Mutating an antibody Fv against a bacterial anti-sigma factor antagonist

The target was a bacterial anti-sigma factor antagonist: MTVETKENGNEITIKPVGRLDTTTAPQLEIQINAVLEKAEQLILDFEELEYLSSAGLRVLLSAHKAFMKKGSGKMLICHVNETIYEVFEVTGFLDILNIE

Starting Fv, numbered sequentially along each chain: VH: QVQLQQSDAELVKPGASVKISCKASGYDFDLITLHWVKQKPEQGLEWIGYIRPVLDDTKYNEKFKGKATLTADKSSSTAYMQLNSLTSEDSAVYFCKMSAAFYWGQGTTLTVSS VL: DIVMTQSQKFMSTSLGNRVSVTCKASQNVGRRLAWFQQKPGQSPKTLIYSASKRLSGVPDRFTGSGSGTDFTLTINNVQSEDLAEYFCQQYSGGKLTFGGGTKLEIK

The two are predicted to dock like this:
Amino acid sequence: MTVETKENGNEITIKPVGRLDTTTAPQLEIQINAVLEKAEQLILDFEELEYLSSAGLRVLLSAHKAFMKKGSGKMLICHVNETIYEVFEVTGFLDILNIE
Amino acid sequence: QVQLQQSDAELVKPGASVKISCKASGYDFDLITLHWVKQKPEQGLEWIGYIRPVLDDTKYNEKFKGKATLTADKSSSTAYMQLNSLTSEDSAVYFCKMSAAFYWGQGTTLTVSS
Amino acid sequence: DIVMTQSQKFMSTSLGNRVSVTCKASQNVGRRLAWFQQKPGQSPKTLIYSASKRLSGVPDRFTGSGSGTDFTLTINNVQSEDLAEYFCQQYSGGKLTFGGGTKLEIK
Repeated sequence: MTVETKENGNEITIKPVGRLDTTTAPQLEIQINAVLEKAEQLILDFEELEYLSSAGLRVLLSAHKAFMKKGSGKMLICHVNETIYEVFEVTGFLDILNIE
Repeated sequence: QVQLQQSDAELVKPGASVKISCKASGYDFDLITLHWVKQKPEQGLEWIGYIRPVLDDTKYNEKFKGKATLTADKSSSTAYMQLNSLTSEDSAVYFCKMSAAFYWGQGTTLTVSS
Repeated sequence: DIVMTQSQKFMSTSLGNRVSVTCKASQNVGRRLAWFQQKPGQSPKTLIYSASKRLSGVPDRFTGSGSGTDFTLTINNVQSEDLAEYFCQQYSGGKLTFGGGTKLEIK
């Protein structure tokens, strides 16, 4: 998995490419944690993300919780394919993750 | 396989409290949204609320606020529903279910009598 | 709250026939609609989610259709084991609400 990061002031875009699974999820987590304090908007661009496991889902939910605890900033997930959207739907997190 | 195993049927007196358990296996307990549902034979199904252990998050149907309390123990992968001040109206089968689509527990029959 | 209405409480059919169970939502729920089957004395079993997606292991004679407010569960080639009660359920906003159920009888 590769991760592309772009910063525009306090708006940060992270684009994971490939698969977000047990072996690759820590790479995304490191990138999110590196920008957590300064991000007023974190955009996770899933355009090139093919797969999301439970390990990947944990990273996303932990990041969501970290923004809630911080009290400022937002996490947005965009360009979600149907397979990944289904993971959010069947686990019951569609109503709290910001997905466009 | 994901499995939701509920505690055994309960027979209790009016005014008592009961705590029904739901143990999850086959999936990461922290990553579930666990719902509780009440079923009476002629009154259909009623949503009680949910708990999301990873977020320490609960939500209740207004009808059940004060009646039901939802908790979870991550170390045992077990969710709990406590029902207080029991009356005959609380006699029902109670289900836990994982999120909207997939898995129901086997149900726990509560009888409030005499 | 979103009210889910199944206007028919009872339906009667013969083996091999096609039957359709309807469900109406009081508000637009998109495709966030599930159907489940419950046999007497048993826990519910989910058949359909996302309005039309069949859960693994569910026979392909069960089909779901619709979106928004009007939904249909169709059972083709009804079998004896399909004798059950069928419920719709919406999940569009974190709260769940359920239809009143439709009991399918086989004559």

All the complexes here were modelled, and the binding outcomes drawn from them are predictions rather than measurements.

1. VH D30->S, in CDR-H1, ranked worse than the starting design. The aspartate had rested against target R58 and formed a salt bridge with it, whereas serine offered only a hydrogen bond. Losing the charge pair was the likely cost, although VH T33 and R52 also lost their hydrogen bonds to the backbone of target G92.

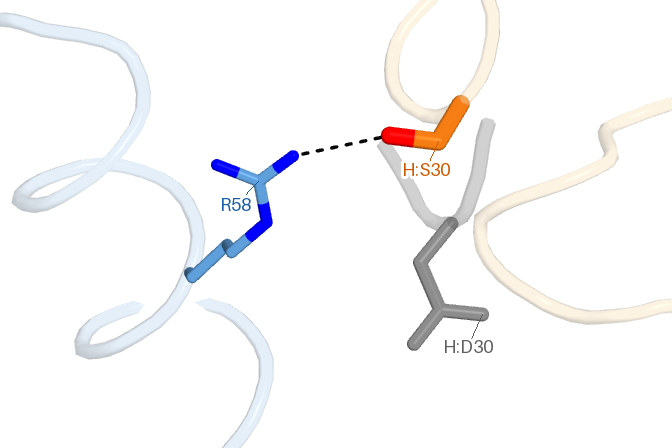
VH D30->S beside target R58, with the old side chain in gray, the new one in orange and the target in blue. These views use one predicted model apiece and draw its polar contacts as dashes; the text goes by what most predictions agree on, which may be fewer bonds.

2. With VH D30->L, computed binding went down sharply. Leucine hardly reached target R58, and the losses elsewhere matched those seen with serine. The comparison suggested that this position needed a polar partner for the arginine, with a hydrogen bond serving as a partial substitute for a negative charge.

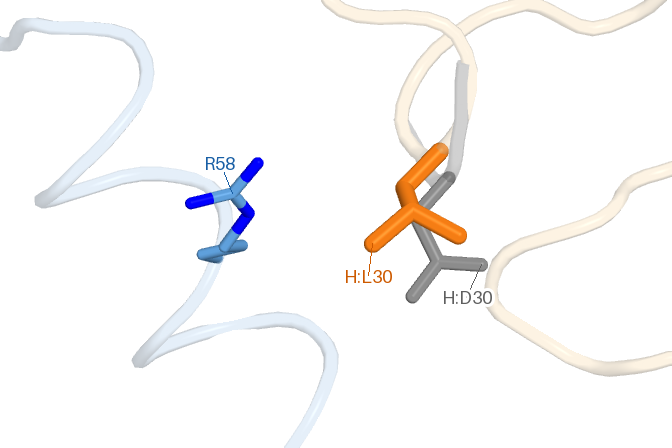
VH D30->L next to target R58.

3. VH V54->W, in CDR-H2, was expected to reduce affinity. Valine had sat against target L61 and F93. Tryptophan kept L61 but traded F93 for R58, against which VH D30 no longer packed. The large ring may have crowded that pairing, and a new salt bridge from VL R32 to target D95 did not compensate.

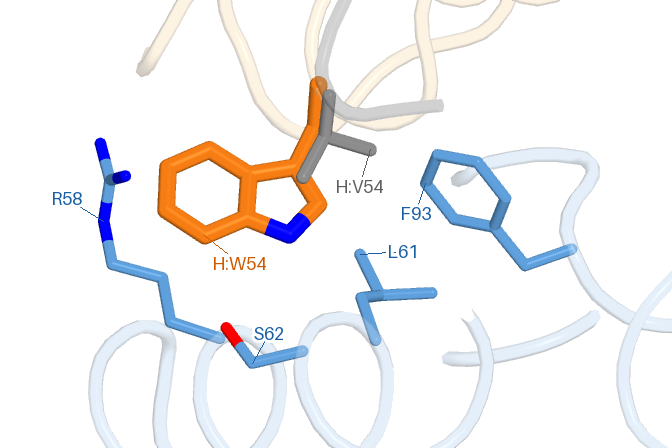
VH V54->W among target R58, L61, S62 and F93.

4. Computed binding went up with VH R52->S, in CDR-H2, and this mutant became the working design. Arginine had hydrogen-bonded to the backbone of target G92, lain against F93 and paired with D95, while serine only grazed F93. However, VH T33 now packed against target F93, VH Y50 reached I96, and VL R32 took over the salt bridge to D95. Despite its own contacts, the long arginine had probably kept its neighbours from settling onto the target.

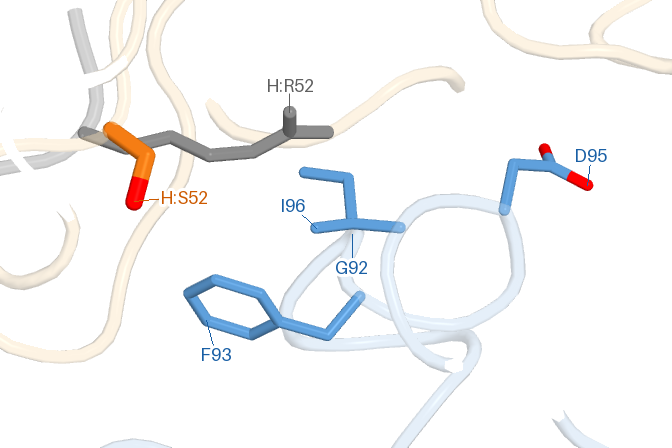
VH R52->S with target G92, F93, D95 and I96.

5. VH T33->R, in CDR-H1, ranked far worse than the working design. Threonine had fitted closely against a target loop, hydrogen-bonding to the backbone of T91 and touching G92 and F93. Arginine kept G92 and gained a salt bridge to D95 but gave up the rest, and VH Y50 came away from target I96. A close fit to the backbone seemed to matter more than an added charge pair.

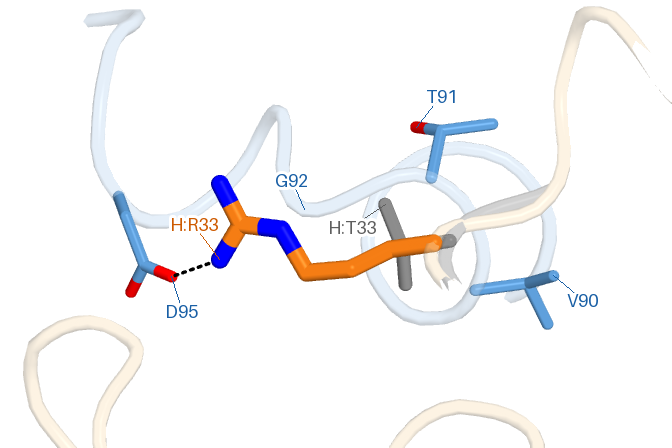
VH T33->R near target V90, T91, G92 and D95, with the old binder laid onto the new pose.

6. VH S99->G, in CDR-H3, was expected to enhance affinity and was carried forward alongside R52->S. Serine's hydrogen bond to the backbone of target V90 disappeared, leaving glycine in only faint contact. In exchange, VH I32 packed against target T91, VH S52 closed onto F93, and VL R32 hydrogen-bonded to Y85. Removing the side chain plausibly let the surrounding loops sit more snugly.

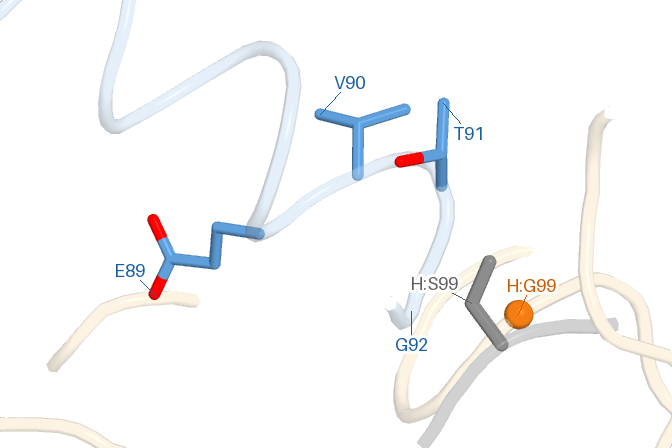
VH S99->G alongside target E89, V90, T91 and G92.

7. VH L31->I, in CDR-H1, left computed binding about the same and was not kept. Leucine had touched target S54 and R58, and isoleucine extended that patch to L57 and L61. VL R32 lost its hydrogen bond to target Y85, which may have offset the broader hydrophobic contact.

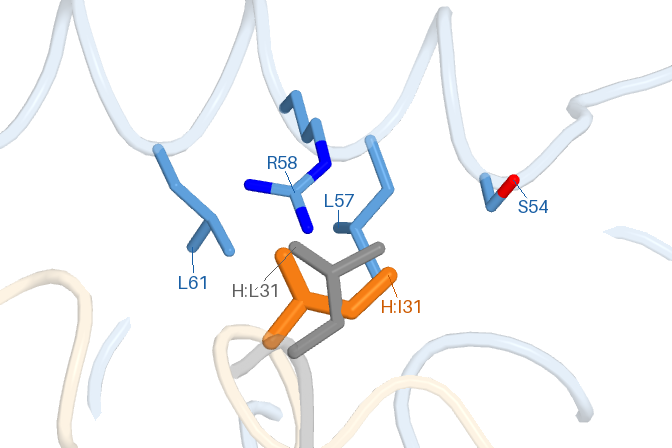
VH L31->I against target S54, L57, R58 and L61.

8. The VH D30->E mutant ranked about level with the working design, so aspartate stayed. Glutamate no longer packed against target R58 but preserved the salt bridge. Taken with the serine and leucine mutants, this pointed to negative charge as the useful property, with some freedom in side-chain length.

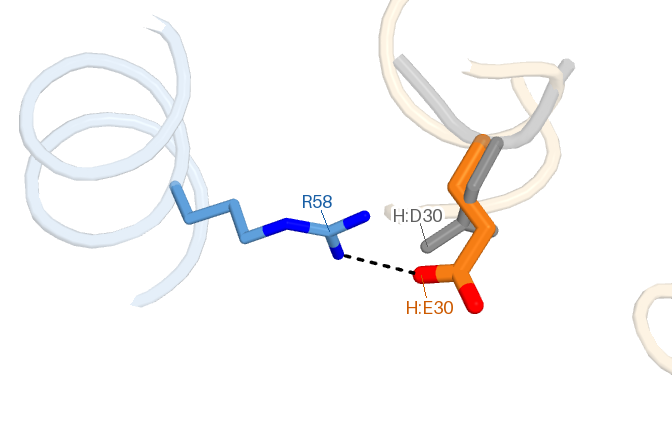
VH D30->E facing target R58.

9. Combining VH L55->P (CDR-H2), VH F102->M (CDR-H3) and VL Y91->W (CDR-L3) sent computed binding far down. Proline kept leucine's contact with target H64 but exchanged L61 and F93 for K65 and I96. Methionine covered target V90 as phenylalanine had, and tryptophan stayed against E89 without tyrosine's hydrogen bond. The lost hydrophobic contacts and the lost hydrogen bond were both plausible causes, but could not be separated.

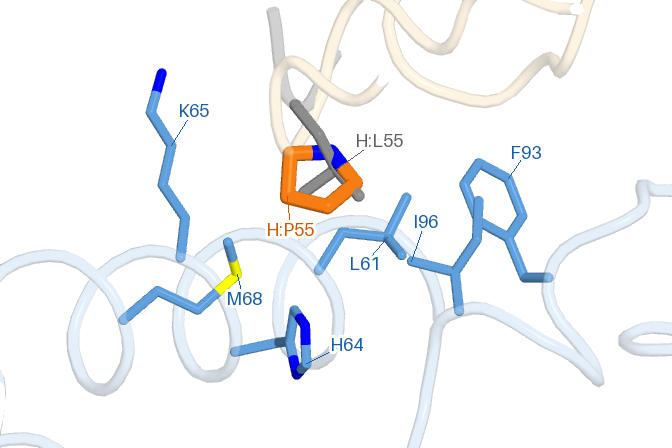
VH L55->P with target L61, H64, K65, M68, F93 and I96.

10. A mutant carrying VH D28->N (CDR-H1), S52->R and F102->Y ranked far worse. The original residues had formed a salt bridge with target R58, touched F93 and touched V90, respectively. The mutant could not be placed reliably on the target, so there were no new contacts to explain the result. Only arginine at VH 52 had been compared on its own, and it had been less favorable than serine.

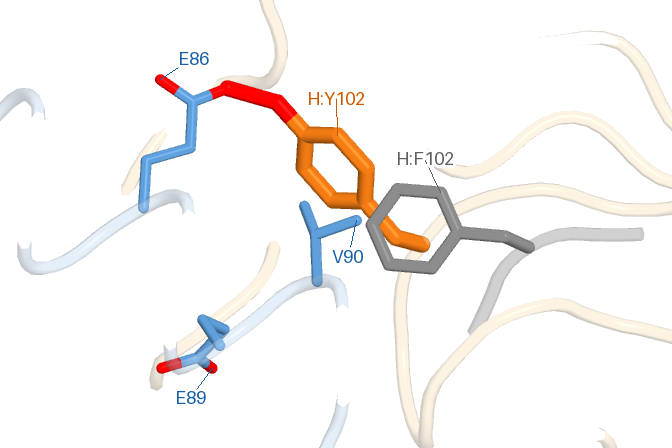
VH F102->Y with target E86, E89 and V90.

11. VH L55->E was expected to reduce affinity greatly. Leucine had nestled against target L61, H64 and F93, while glutamate lay against K65 without forming a salt bridge. VH D30, I32 and S52 lost packing as well. This single mutation suggested that the largely hydrophobic patch needed a nonpolar partner, even with a lysine at its edge.

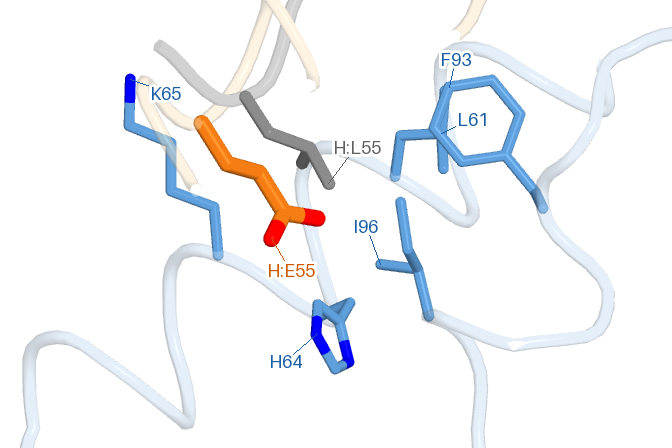
VH L55->E among target L61, H64, K65, F93 and I96.

12. Computed binding went down when VH D30->T, I32->L (CDR-H1) and S52->R were made together. Threonine reduced the salt bridge with target R58 to a hydrogen bond, and leucine loosened the contact with T91. Arginine again bonded to target G92 and D95, while VH T33 lost F93, VH Y50 lost I96 and VL R32 lost D95. This reversed the rearrangement of mutant 4, though any of the mutations could have contributed to the drop.

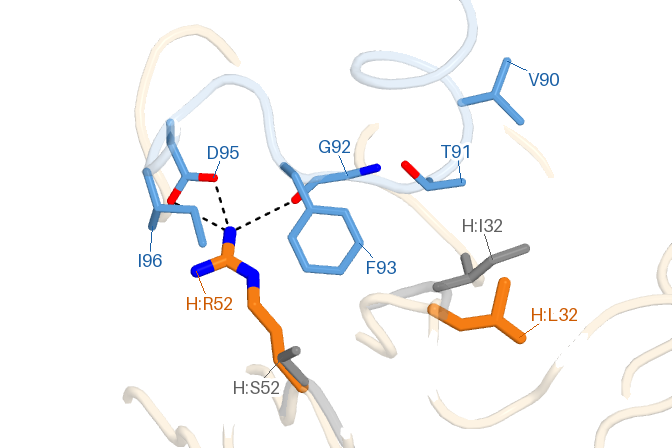
VH S52->R and I32->L along target V90, T91, G92, F93, D95 and I96.

13. VL Y49->P, a framework mutation, made little difference to computed binding and was not adopted. Tyrosine had leaned on target E86 and hydrogen-bonded to it, whereas proline made no lasting contact. New packing of VH Y27 against target T91 and VH M98 against V90 may have balanced this and other losses. The tyrosine appeared dispensable in this setting.

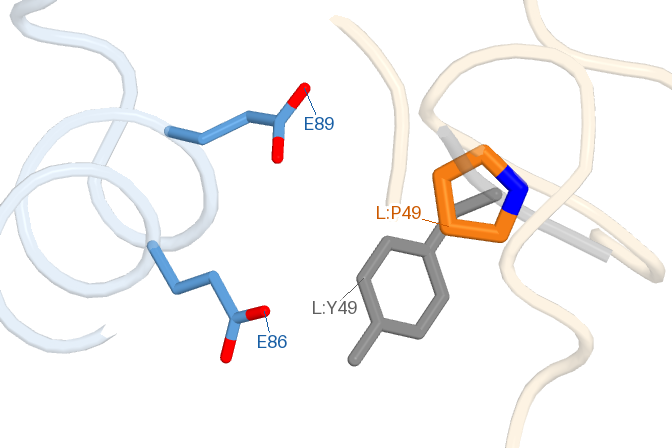
VL Y49->P near target E86 and E89.

14. Predicted affinity was essentially unchanged by VH L31->V, and the working design kept leucine. Like isoleucine, valine added target L57 and L61 to the contacts with S54 and R58. Elsewhere, some packing was gained, but VL R32 lost its hydrogen bond to target Y85 and VL K53 its salt bridge to E86. The position seemed tolerant of different aliphatic side chains.

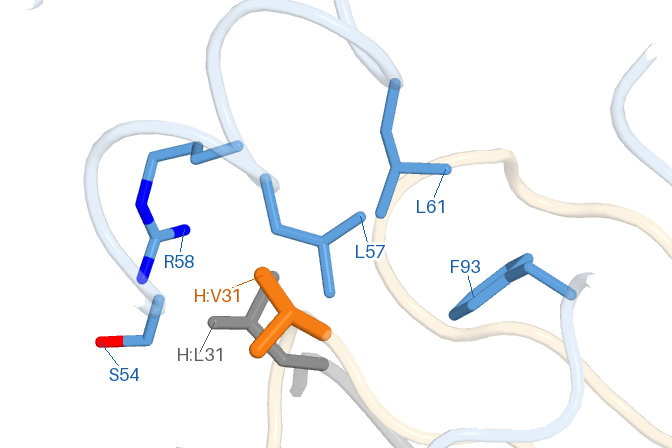
VH L31->V beside target S54, L57, R58, L61 and F93.

15. Together, VH L31->I, V54->I and F102->L ranked better, and all were taken into the working design. VH I31 again spread onto target L57 and L61. VH V54 had by now only skimmed the target, whereas I54 packed against L61 and hydrogen-bonded through its backbone to K65. VH L102 kept the contact with target V90, joined there by VL Y49. Fuller hydrophobic packing was a reasonable explanation, but L31->I had been neutral alone, so the gain presumably required one or both of its companions.

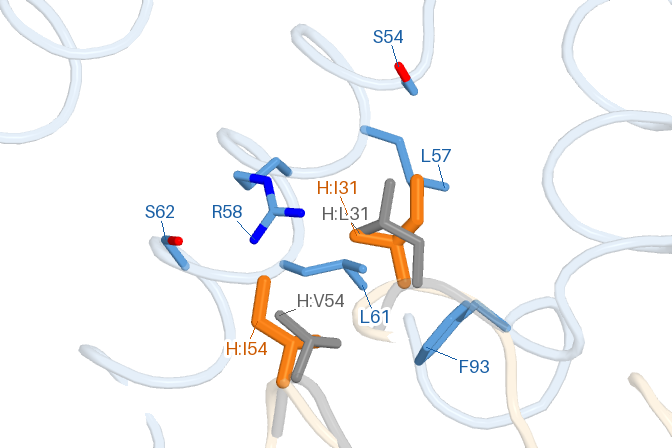
VH L31->I and V54->I with target S54, L57, R58, L61, S62 and F93.

16. VH L55->S and D57->G (both CDR-H2), combined with VL Y91->Q, brought computed binding down steeply. Leucine had covered target L61, H64, K65 and F93, but serine merely brushed L61. Glycine lost a marginal contact with target M68, and glutamine lost tyrosine's hydrogen bond and packing with E89. The binder also shifted, breaking the salt bridge between VH D28 and target R58. This fitted an anchoring role for VH L55 without isolating it.

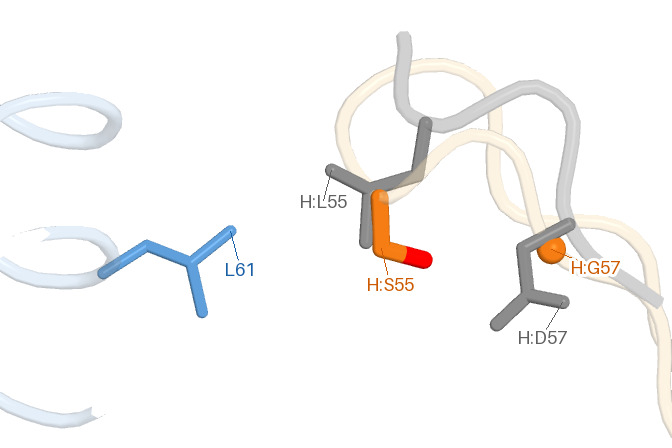
VH L55->S and D57->G near target L61, with the old binder laid onto the new pose.

17. Restoring starting residues through VH I31->L, S52->R and I54->V was expected to reduce affinity by a large margin. Leucine withdrew from target L57 and L61, and valine touched F93 but lacked the backbone hydrogen bond to K65. Arginine recovered its bonds to target G92 and D95, while VH T33 and Y50 once more lost F93 and I96. Interference from the arginine probably added to the reduced contact with the helix.

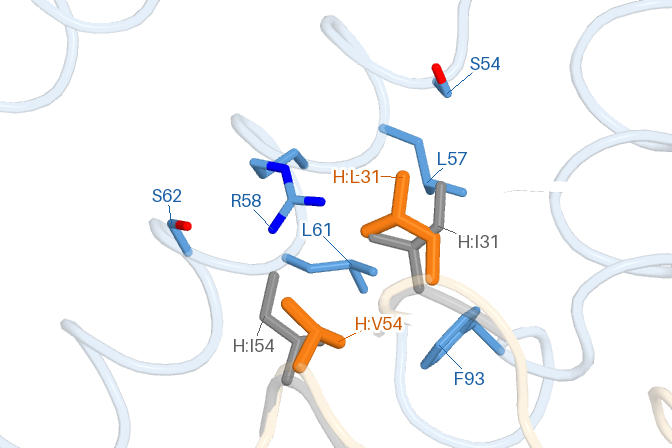
VH I31->L and I54->V against target S54, L57, R58, L61, S62 and F93.

The best design overall was mutant 15, which carried VH L31->I, R52->S, V54->I, S99->G and F102->L with an unchanged VL. It ranked far better than the starting design, and its interface was predicted with confidence.

Final sequence: VH: QVQLQQSDAELVKPGASVKISCKASGYDFDIITLHWVKQKPEQGLEWIGYISPILDDTKYNEKFKGKATLTADKSSSTAYMQLNSLTSEDSAVYFCKMGAALYWGQGTTLTVSS VL: DIVMTQSQKFMSTSLGNRVSVTCKASQNVGRRLAWFQQKPGQSPKTLIYSASKRLSGVPDRFTGSGSGTDFTLTINNVQSEDLAEYFCQQYSGGKLTFGGGTKLEIK

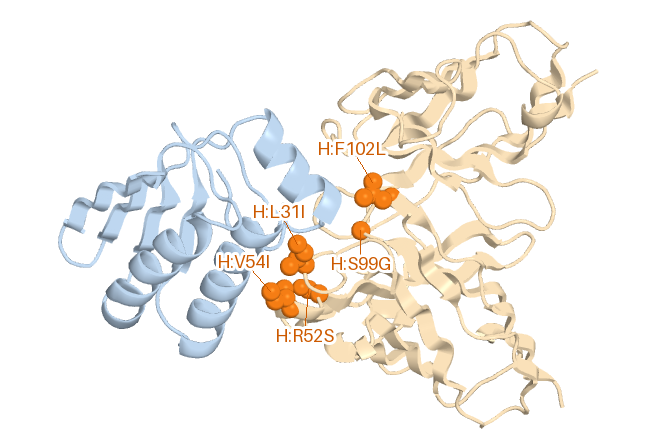
The whole final complex, with the target in pale blue, the binder in pale orange and the side chains that differ from the start as orange spheres.

Against this target, the predictions favored aliphatic side chains over the patch formed by L57, L61 and F93. VH L55 had the strongest support, since every mutant that replaced it ranked far worse. Leucine, isoleucine and valine all served at VH 31, and the best combination had isoleucine at VH 31 and 54, with VH L102 against target V90. Target R58 was best met by an acidic residue at VH 30, either aspartate or glutamate, with VH D28 also pairing with it.

Along the target stretch from V90 to I96, the predictions favored small residues: threonine at VH 33, serine at VH 52 and glycine at VH 99. These apparently left room for VH I32, VH Y50 and VL R32 to reach the target. The VL supplied polar partners for the target's acidic residues, including R32 for D95, K53 for E86 and Y91 for E89, though none of these was mutated alone.

The choices to avoid, by these predictions, were arginine at VH 33 or 52, tryptophan at VH 54, glutamate at VH 55 and loss of the negative charge at VH 30. A side chain with attractive contacts of its own could still lower computed binding, apparently by depriving its neighbours of theirs.